Designing a minibinder against PhoB

The binder covers a surface of the bacterial phosphate regulon transcriptional regulatory protein PhoB where a helix and a proline-containing loop form a nonpolar patch, bordered by acidic residues and arginines. All structures and outcomes here come from computation, not measurement.

Target sequence: MTRVLLIDDEPALLESLSYSLEKNGFSPLPATTLAAAQAHLDTGAVDLIVLDLMLPDGDGFSLLEARRASGPRPPLIVLSSRSGEADRVRALESGADDYVVKPFSPREMVARIRAVLRRTSGEDAPSAGRPAPLALDTKARRVTVQGQPLELTRAEFDILALLSSEPGHVFSRSRIIAANWGDGFALSDRTIDSHVKALRRKLGDAGGDPNWIETVRGVGYRLEQSVERS

Starting binder, 76 residues: PSKLEKLINKVIKYYEKLAKEAKKKGLDAEYFYYLQMAVFFKRLKKSTDDSEKEKYELIKQTVKQSRAVIKKYKDN

The two are predicted to dock like this:
């Protein structure tokens, strides 16, 4: 039974969302403060976190940042009352697995929880799941999908390699550009979006999944964390 | 009470009424939506990070966006 820690300072919201999660086979763990949330996390019995950044006893970003400093952690969805790009970028660059703007429907939250859990299912340590459907040899600059070699342009490979260096982390377009300019590719005539589109198409055509590379609207791209293990 | 506070209180009461009605009817998704709206405006009322002008704009924008959602629930 999947345990979902719900962190929001409004008890009525937690009660309503908890009811919906229970109906969908989840086990909600409500917390109205960061202190109560930390108590749940200390038990080690949390499979996913839903975090409202606006809490009475602190900034929810501190929980995000502390989570990054530790080893493997349950996936985390951030809730925000604002659609501000800066807060979205900060949350995702701090390691949030998804960002949801209030108001949202319970159906939407259930779908996002399932999507995040699917991306992180089969939680081997990153080094343990050797036979993956996607394999990169950074030194030889080779990639295989389902065991078959895949030809990528230099730009496509460099983007994939960068995203693969921190699976689940969102890389902004400017950060992708900055990382790749040292290799002598002329990215000035093409956007990162065109390279990602071509990369997704090639992954799909090779028997992989175009959705292994996830668009984070208004921010950039990330590699789905589960791709290394399945 | 200020003109802004009167407006925010009116908006809070509006969404609280919608939430109460949805809860009575067992309309769980609508209840949750209206509850989130009421909570948003309660937090806006107490905010010290927003100017009075910013609060007026947020009220206007947020209520406008919610109109489409409310219509969708009614059009089923």

The binder's second helix lies across target Leu13 and the loop from Lys102 to Ser105. Each mutant is compared with the parent, the best design so far.

What does L35Y do in the second helix, where binder Leu35 rests against target Ala12 and Leu13?

Prediction: The mutant ranks far worse. Tyr35 cannot be placed reliably, so contacts offer no explanation, though its ring may be too bulky here.

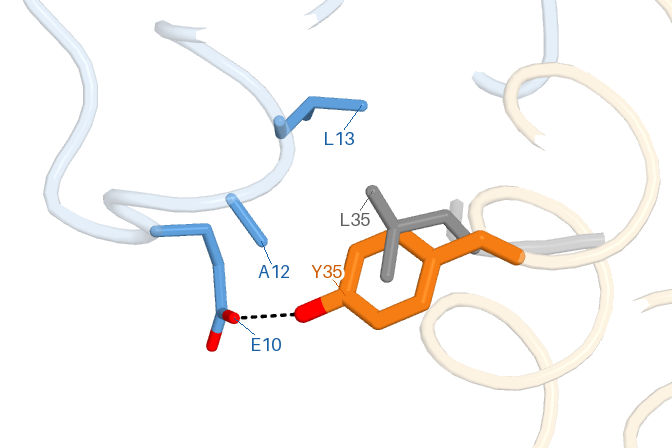
L35Y near target Glu10, Ala12 and Leu13, with the old side chain gray, the new one orange and target residues blue. Only one of the repeated predictions is pictured each time, with dashes for its possible hydrogen bonds; some don't hold up in repeat predictions, and the text doesn't count them.

How does Y33V fare, given that binder Tyr33, on the same helix, leans on target Pro103?

Prediction: It ranks far better and becomes the parent. Val33 only grazes target Pro103, Phe104 and Ser105, but the binder shifts. Its Ala29 meets target Pro106 and its Val69 meets Phe104 and Ser105, while its Phe32 leaves Ser16. The smaller side chain probably lets both helices settle against the loop.

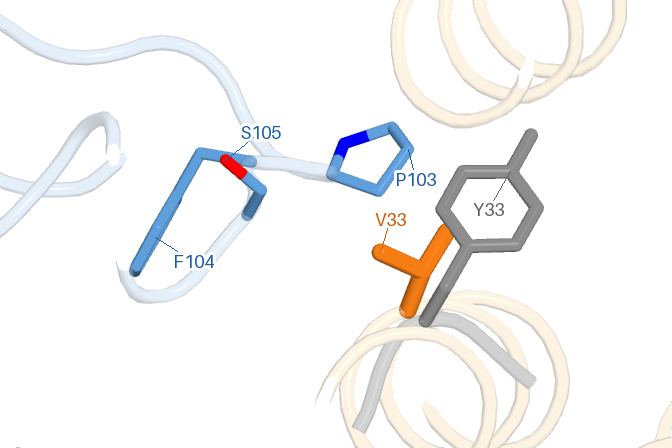
Y33V with target Pro103, Phe104 and Ser105.

What if L35F replaces the binder leucine lying against target Ala12 and Leu13?

Prediction: This ranks far worse. Phe35 keeps both partners and reaches target Glu10; binder Phe32 regains Ser16, but binder Tyr73 loses target Arg107. Both rings tried at position 35 fare badly, suggesting limited room against the target helix.

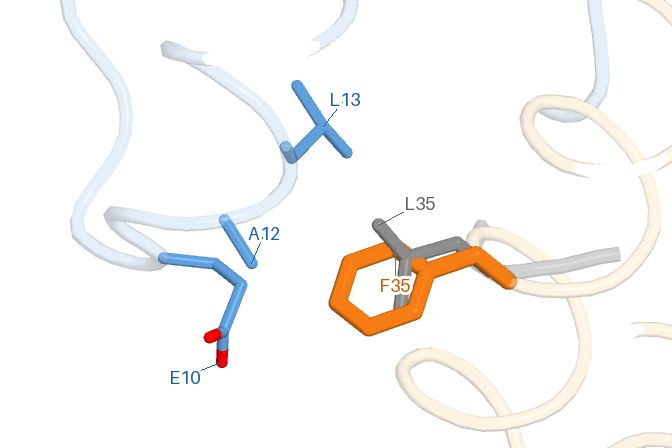
L35F with target Glu10, Ala12 and Leu13.

What follows from D50L, at a binder loop aspartate that forms a salt bridge with target Arg82?

Prediction: The ranking is about the same. Binder Leu50 and Leu58 now touch target Ser83. Either the bridge contributes little or these contacts offset its loss.

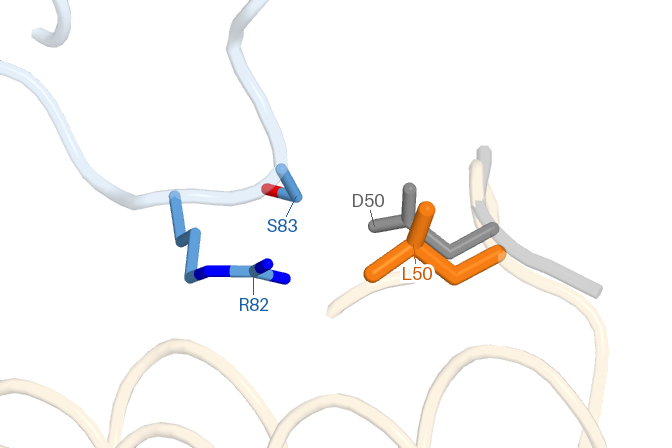
D50L with target Arg82 and Ser83.

How does T62Y affect the third helix, where binder Thr62 just brushes target Lys102 and Pro103?

Prediction: It ranks about level with the parent. Tyr62 lies against target Ser81, Lys102 and Pro103 and hydrogen bonds to the Lys102 backbone, yet these additions bring no evident benefit.

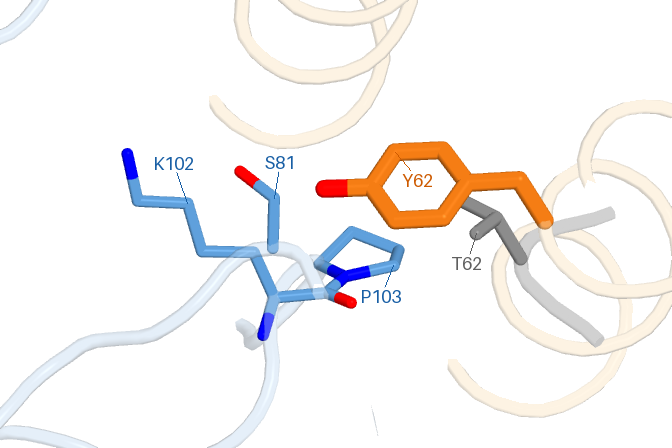
T62Y with target Ser81, Lys102 and Pro103.

What comes of pairing Y15F with L58V, when binder Tyr15, in the first helix, has no lasting target contact and Leu58, in the third, skims target Arg82?

Prediction: The pair ranks worse. Phe15 stays off the target, Val58 still skims Arg82, and binder Val69 gains target Pro103. The contacts do not explain the decline, and neither substitution can be singled out.

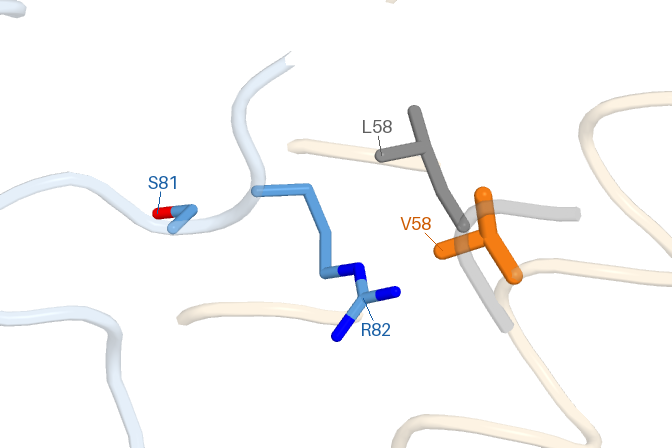
L58V with target Ser81 and Arg82.

What does Q36I do, given that binder Gln36, in the second helix, touches target Leu13, Pro103 and Phe104 and hydrogen bonds to the Phe104 backbone?

Prediction: The mutant ranks worse. Ile36 keeps those neighbours and adds target Lys102, while binder Phe32 gains Ser16 and Ser105. The hydrogen bond is gone, but shape could also be responsible, since isoleucine branches close to the backbone.

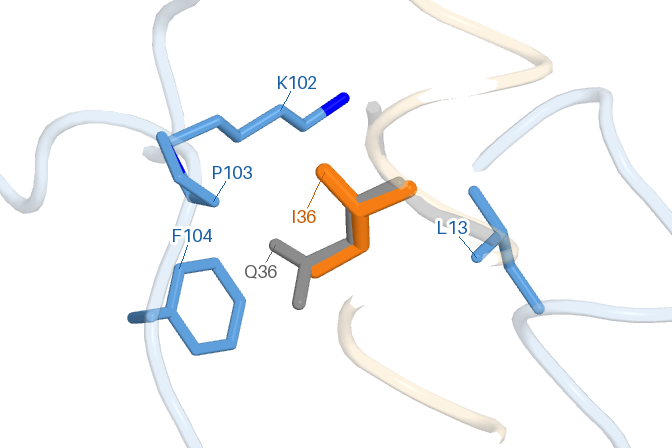
Q36I with target Leu13, Lys102, Pro103 and Phe104.

What happens when R43G removes a second-helix arginine that forms salt bridges with target Asp8, Asp9 and Asp52, close to target Lys102?

Prediction: The ranking hardly moves. Gly43 makes no stable contact, and binder Phe32 gains target Ser105. Repulsion from Lys102 and the cost of drawing charges out of water may have cancelled much of the arginine's attraction.

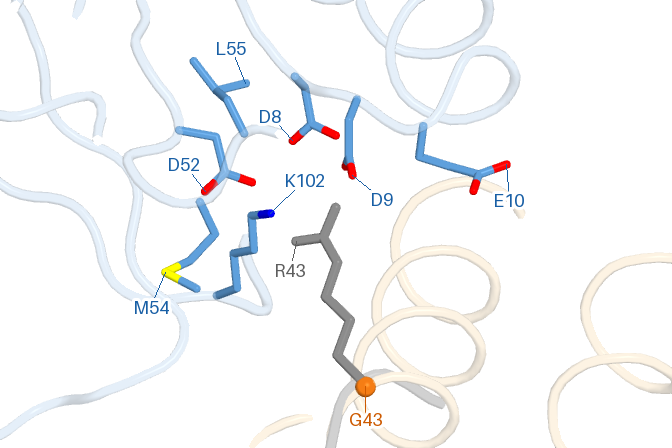
R43G with target Asp8, Asp9, Asp52 and Lys102.

How do K72Y and N76Q fare near the binder's end, where Lys72 has no regular partner and Asn76 lightly touches target Arg107?

Prediction: Together they rank much like the parent. Tyr72 rests against Arg107 and hydrogen bonds to it, while Gln76 is disengaged. Binder Phe32 and Tyr73 gain target Ser105, and binder Val69 loses Phe104, so gains and losses may balance.

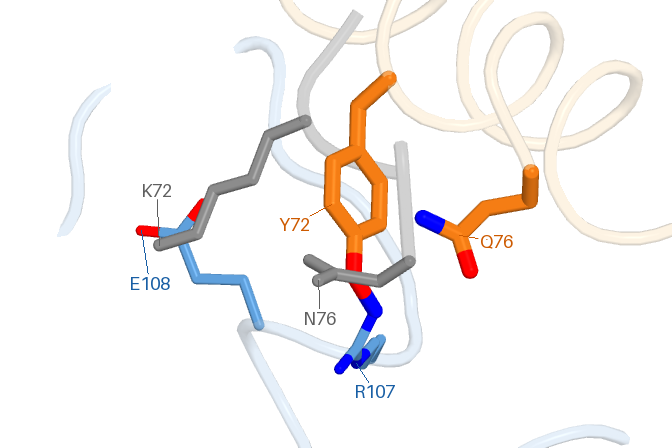
K72Y and N76Q with target Arg107 and Glu108.

What about Q65I, at a third-helix glutamine in faint contact with target Val101 and Pro103?

Prediction: The rank is essentially unchanged. Ile65 sits against Pro103, a nonpolar contact that apparently adds little.

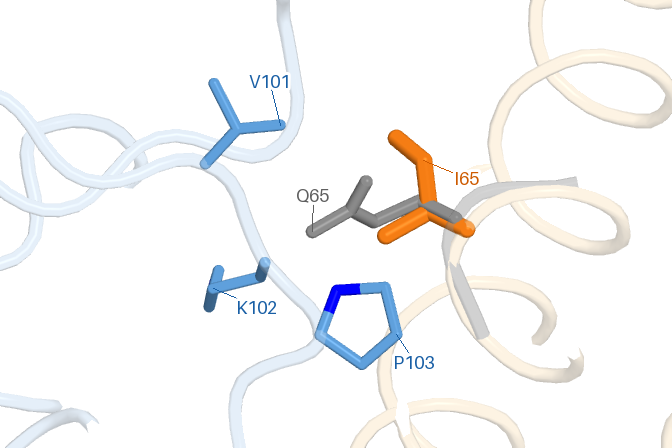
Q65I with target Val101, Lys102 and Pro103.

How does Q36M fare, replacing the binder glutamine that lies against target Leu13 and Pro103 and bonds to the Phe104 backbone?

Prediction: It ranks about even with the parent. Met36 contacts target Lys102, Pro103 and Phe104, and binder Val69 gains Pro103. The hydrogen bond therefore seems replaceable. Methionine shares glutamine's length and flexibility, which may be what isoleucine lacks.

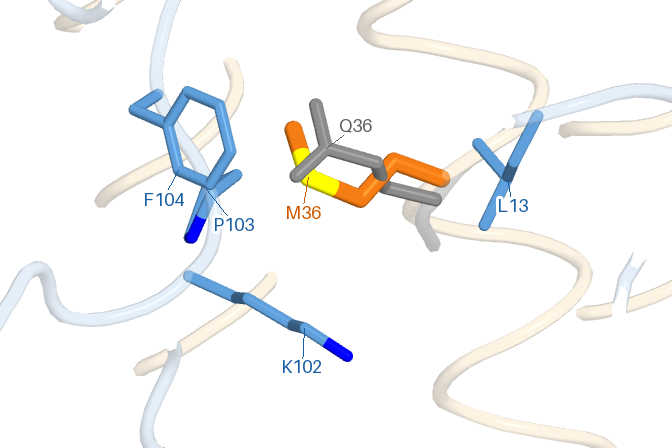
Q36M with target Leu13, Lys102, Pro103 and Phe104.

What results from Q36V with Y73G, where binder Gln36 spans target Leu13, Pro103 and Phe104, and third-helix Tyr73 leans on target Arg107?

Prediction: This mutant ranks worse. Val36 touches target Leu13, Lys102 and Pro103 but misses Phe104, and Gly73 has no stable partner, although binder Phe32 gains Ser16 and Ser105. A short, branched residue at 36 is a plausible cause, but glycine could also loosen the third helix.

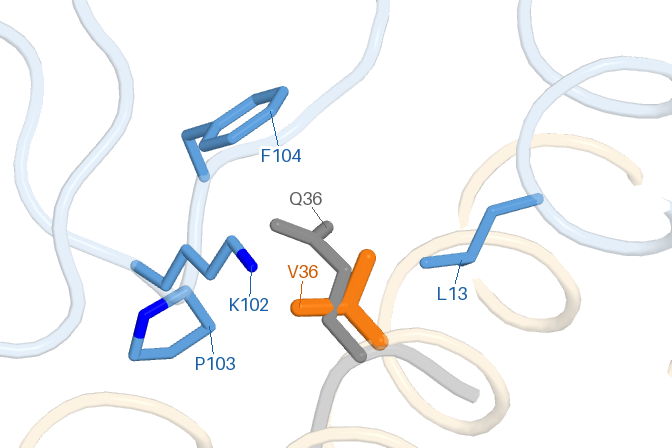
Q36V with target Leu13, Lys102, Pro103 and Phe104.

What if Q36N and N76S replace the binder glutamine bonded to target Phe104 and the terminal asparagine grazing target Arg107?

Prediction: The combination ranks far worse. Asn36 retains only target Leu13, while Ser76 hydrogen bonds to Arg107 and binder Val69 gains Pro103. The shorter amide probably cannot reach the loop, consistent with the other position 36 mutants, though its effect is not isolated.

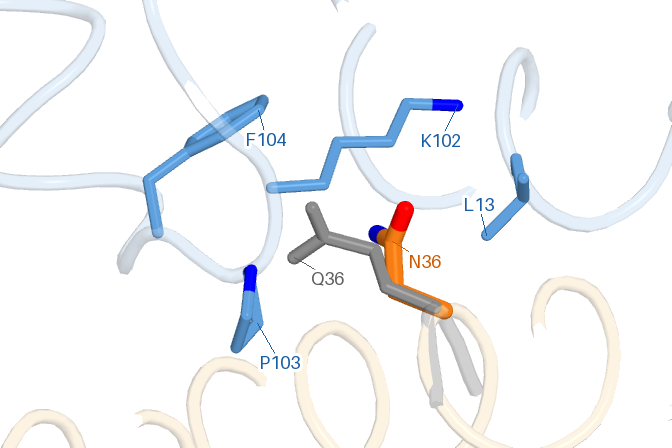
Q36N with target Leu13, Lys102, Pro103 and Phe104.

How do Q65R and K72D fare, when binder Gln65 only skims target Val101 and Pro103 and binder Lys72 lacks a steady partner?

Prediction: They rank better, and both are carried forward. Arg65 lies along Val101 and Pro103 and hydrogen bonds to the target Lys102 backbone. Asp72 brushes target Arg107, and binder Phe32 gains Ser105. Arginine's reach and a negative charge near Arg107 may each help, but their contributions cannot be separated.

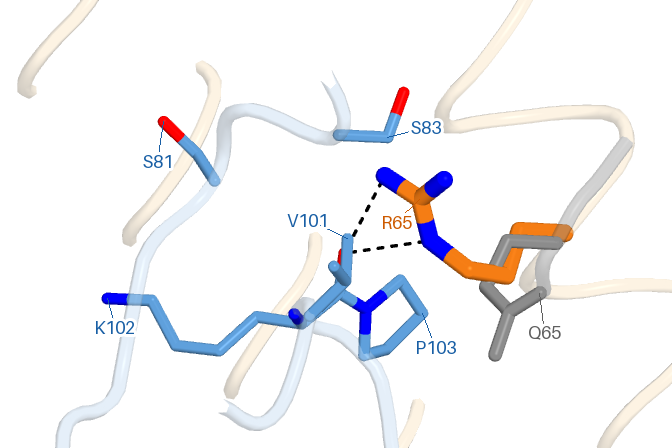
Q65R with target Val101, Lys102 and Pro103.

What does Y73I do to this parent, whose Tyr73 rests on target Arg107?

Prediction: The mutant ranks better and becomes the parent. Ile73 contacts target Ser105 instead, suggesting that a compact nonpolar side chain fits better beside the loop.

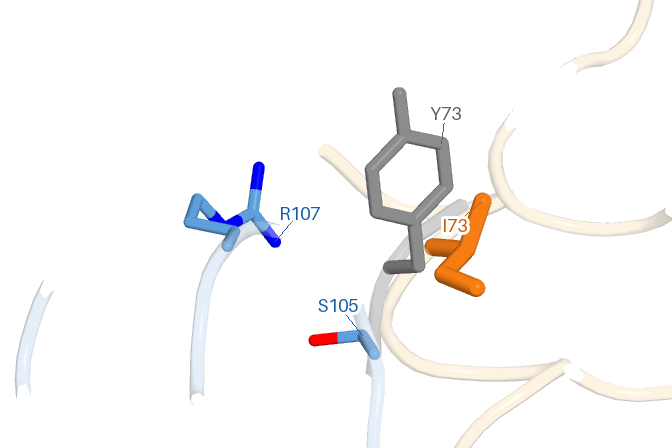
Y73I with target Ser105 and Arg107.

What follows from A29V with R65P, where binder Ala29 touches target Pro106, and binder Arg65 now bonds to the backbone of target Val101 and Pro103 and forms a salt bridge with Glu108?

Prediction: The pair ranks far worse. Val29 still meets Pro106, but Pro65 keeps none of the arginine's contacts. That loss and proline's tendency to disrupt helices are likely causes, although Val29 may contribute.

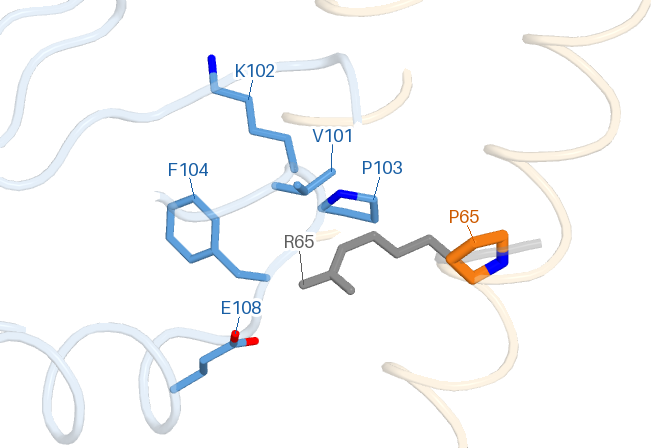
R65P with target Val101, Pro103 and Glu108.

The best design overall carries Y33V, Q65R, K72D and Y73I. It ranks far better than the start, and its interface is predicted with confidence.

Final sequence: PSKLEKLINKVIKYYEKLAKEAKKKGLDAEYFVYLQMAVFFKRLKKSTDDSEKEKYELIKQTVKRSRAVIKDIKDN

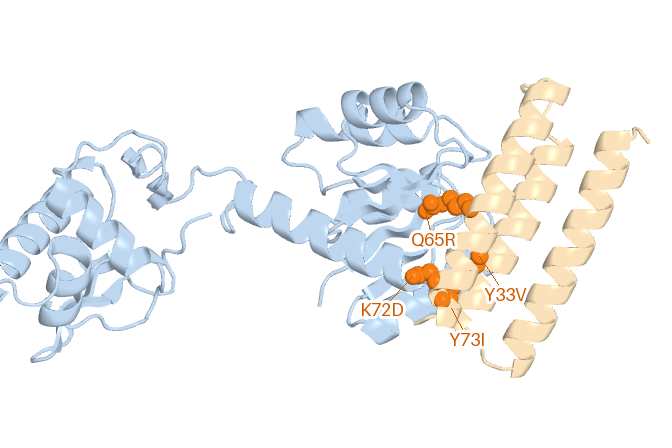
The final complex, with the target pale blue, the binder pale orange and side chains that differ from the start as orange spheres.

The predictions favor a binder whose second helix covers the nonpolar patch, with Phe32 against target Leu13, Leu17, Phe104 and Pro106, and binder Leu35 and Val39 around Leu13. They prefer a small side chain such as valine at binder position 33, leucine at 35, and a long, flexible glutamine or methionine at 36. On the third helix, where Val69 meets the target loop, they favor isoleucine at 73 and the pairing of Arg65 with Asp72, which in the final model form salt bridges with target Glu108 and Arg107 respectively.

The salt bridges of binder Arg43 and Asp50 each appear dispensable, and extra contacts alone do not ensure a better rank. The predictions disfavor tyrosine at 33, aromatic rings at 35 and isoleucine at 36. On the less certain evidence of paired substitutions, they also disfavor short side chains at 36 and proline at 65.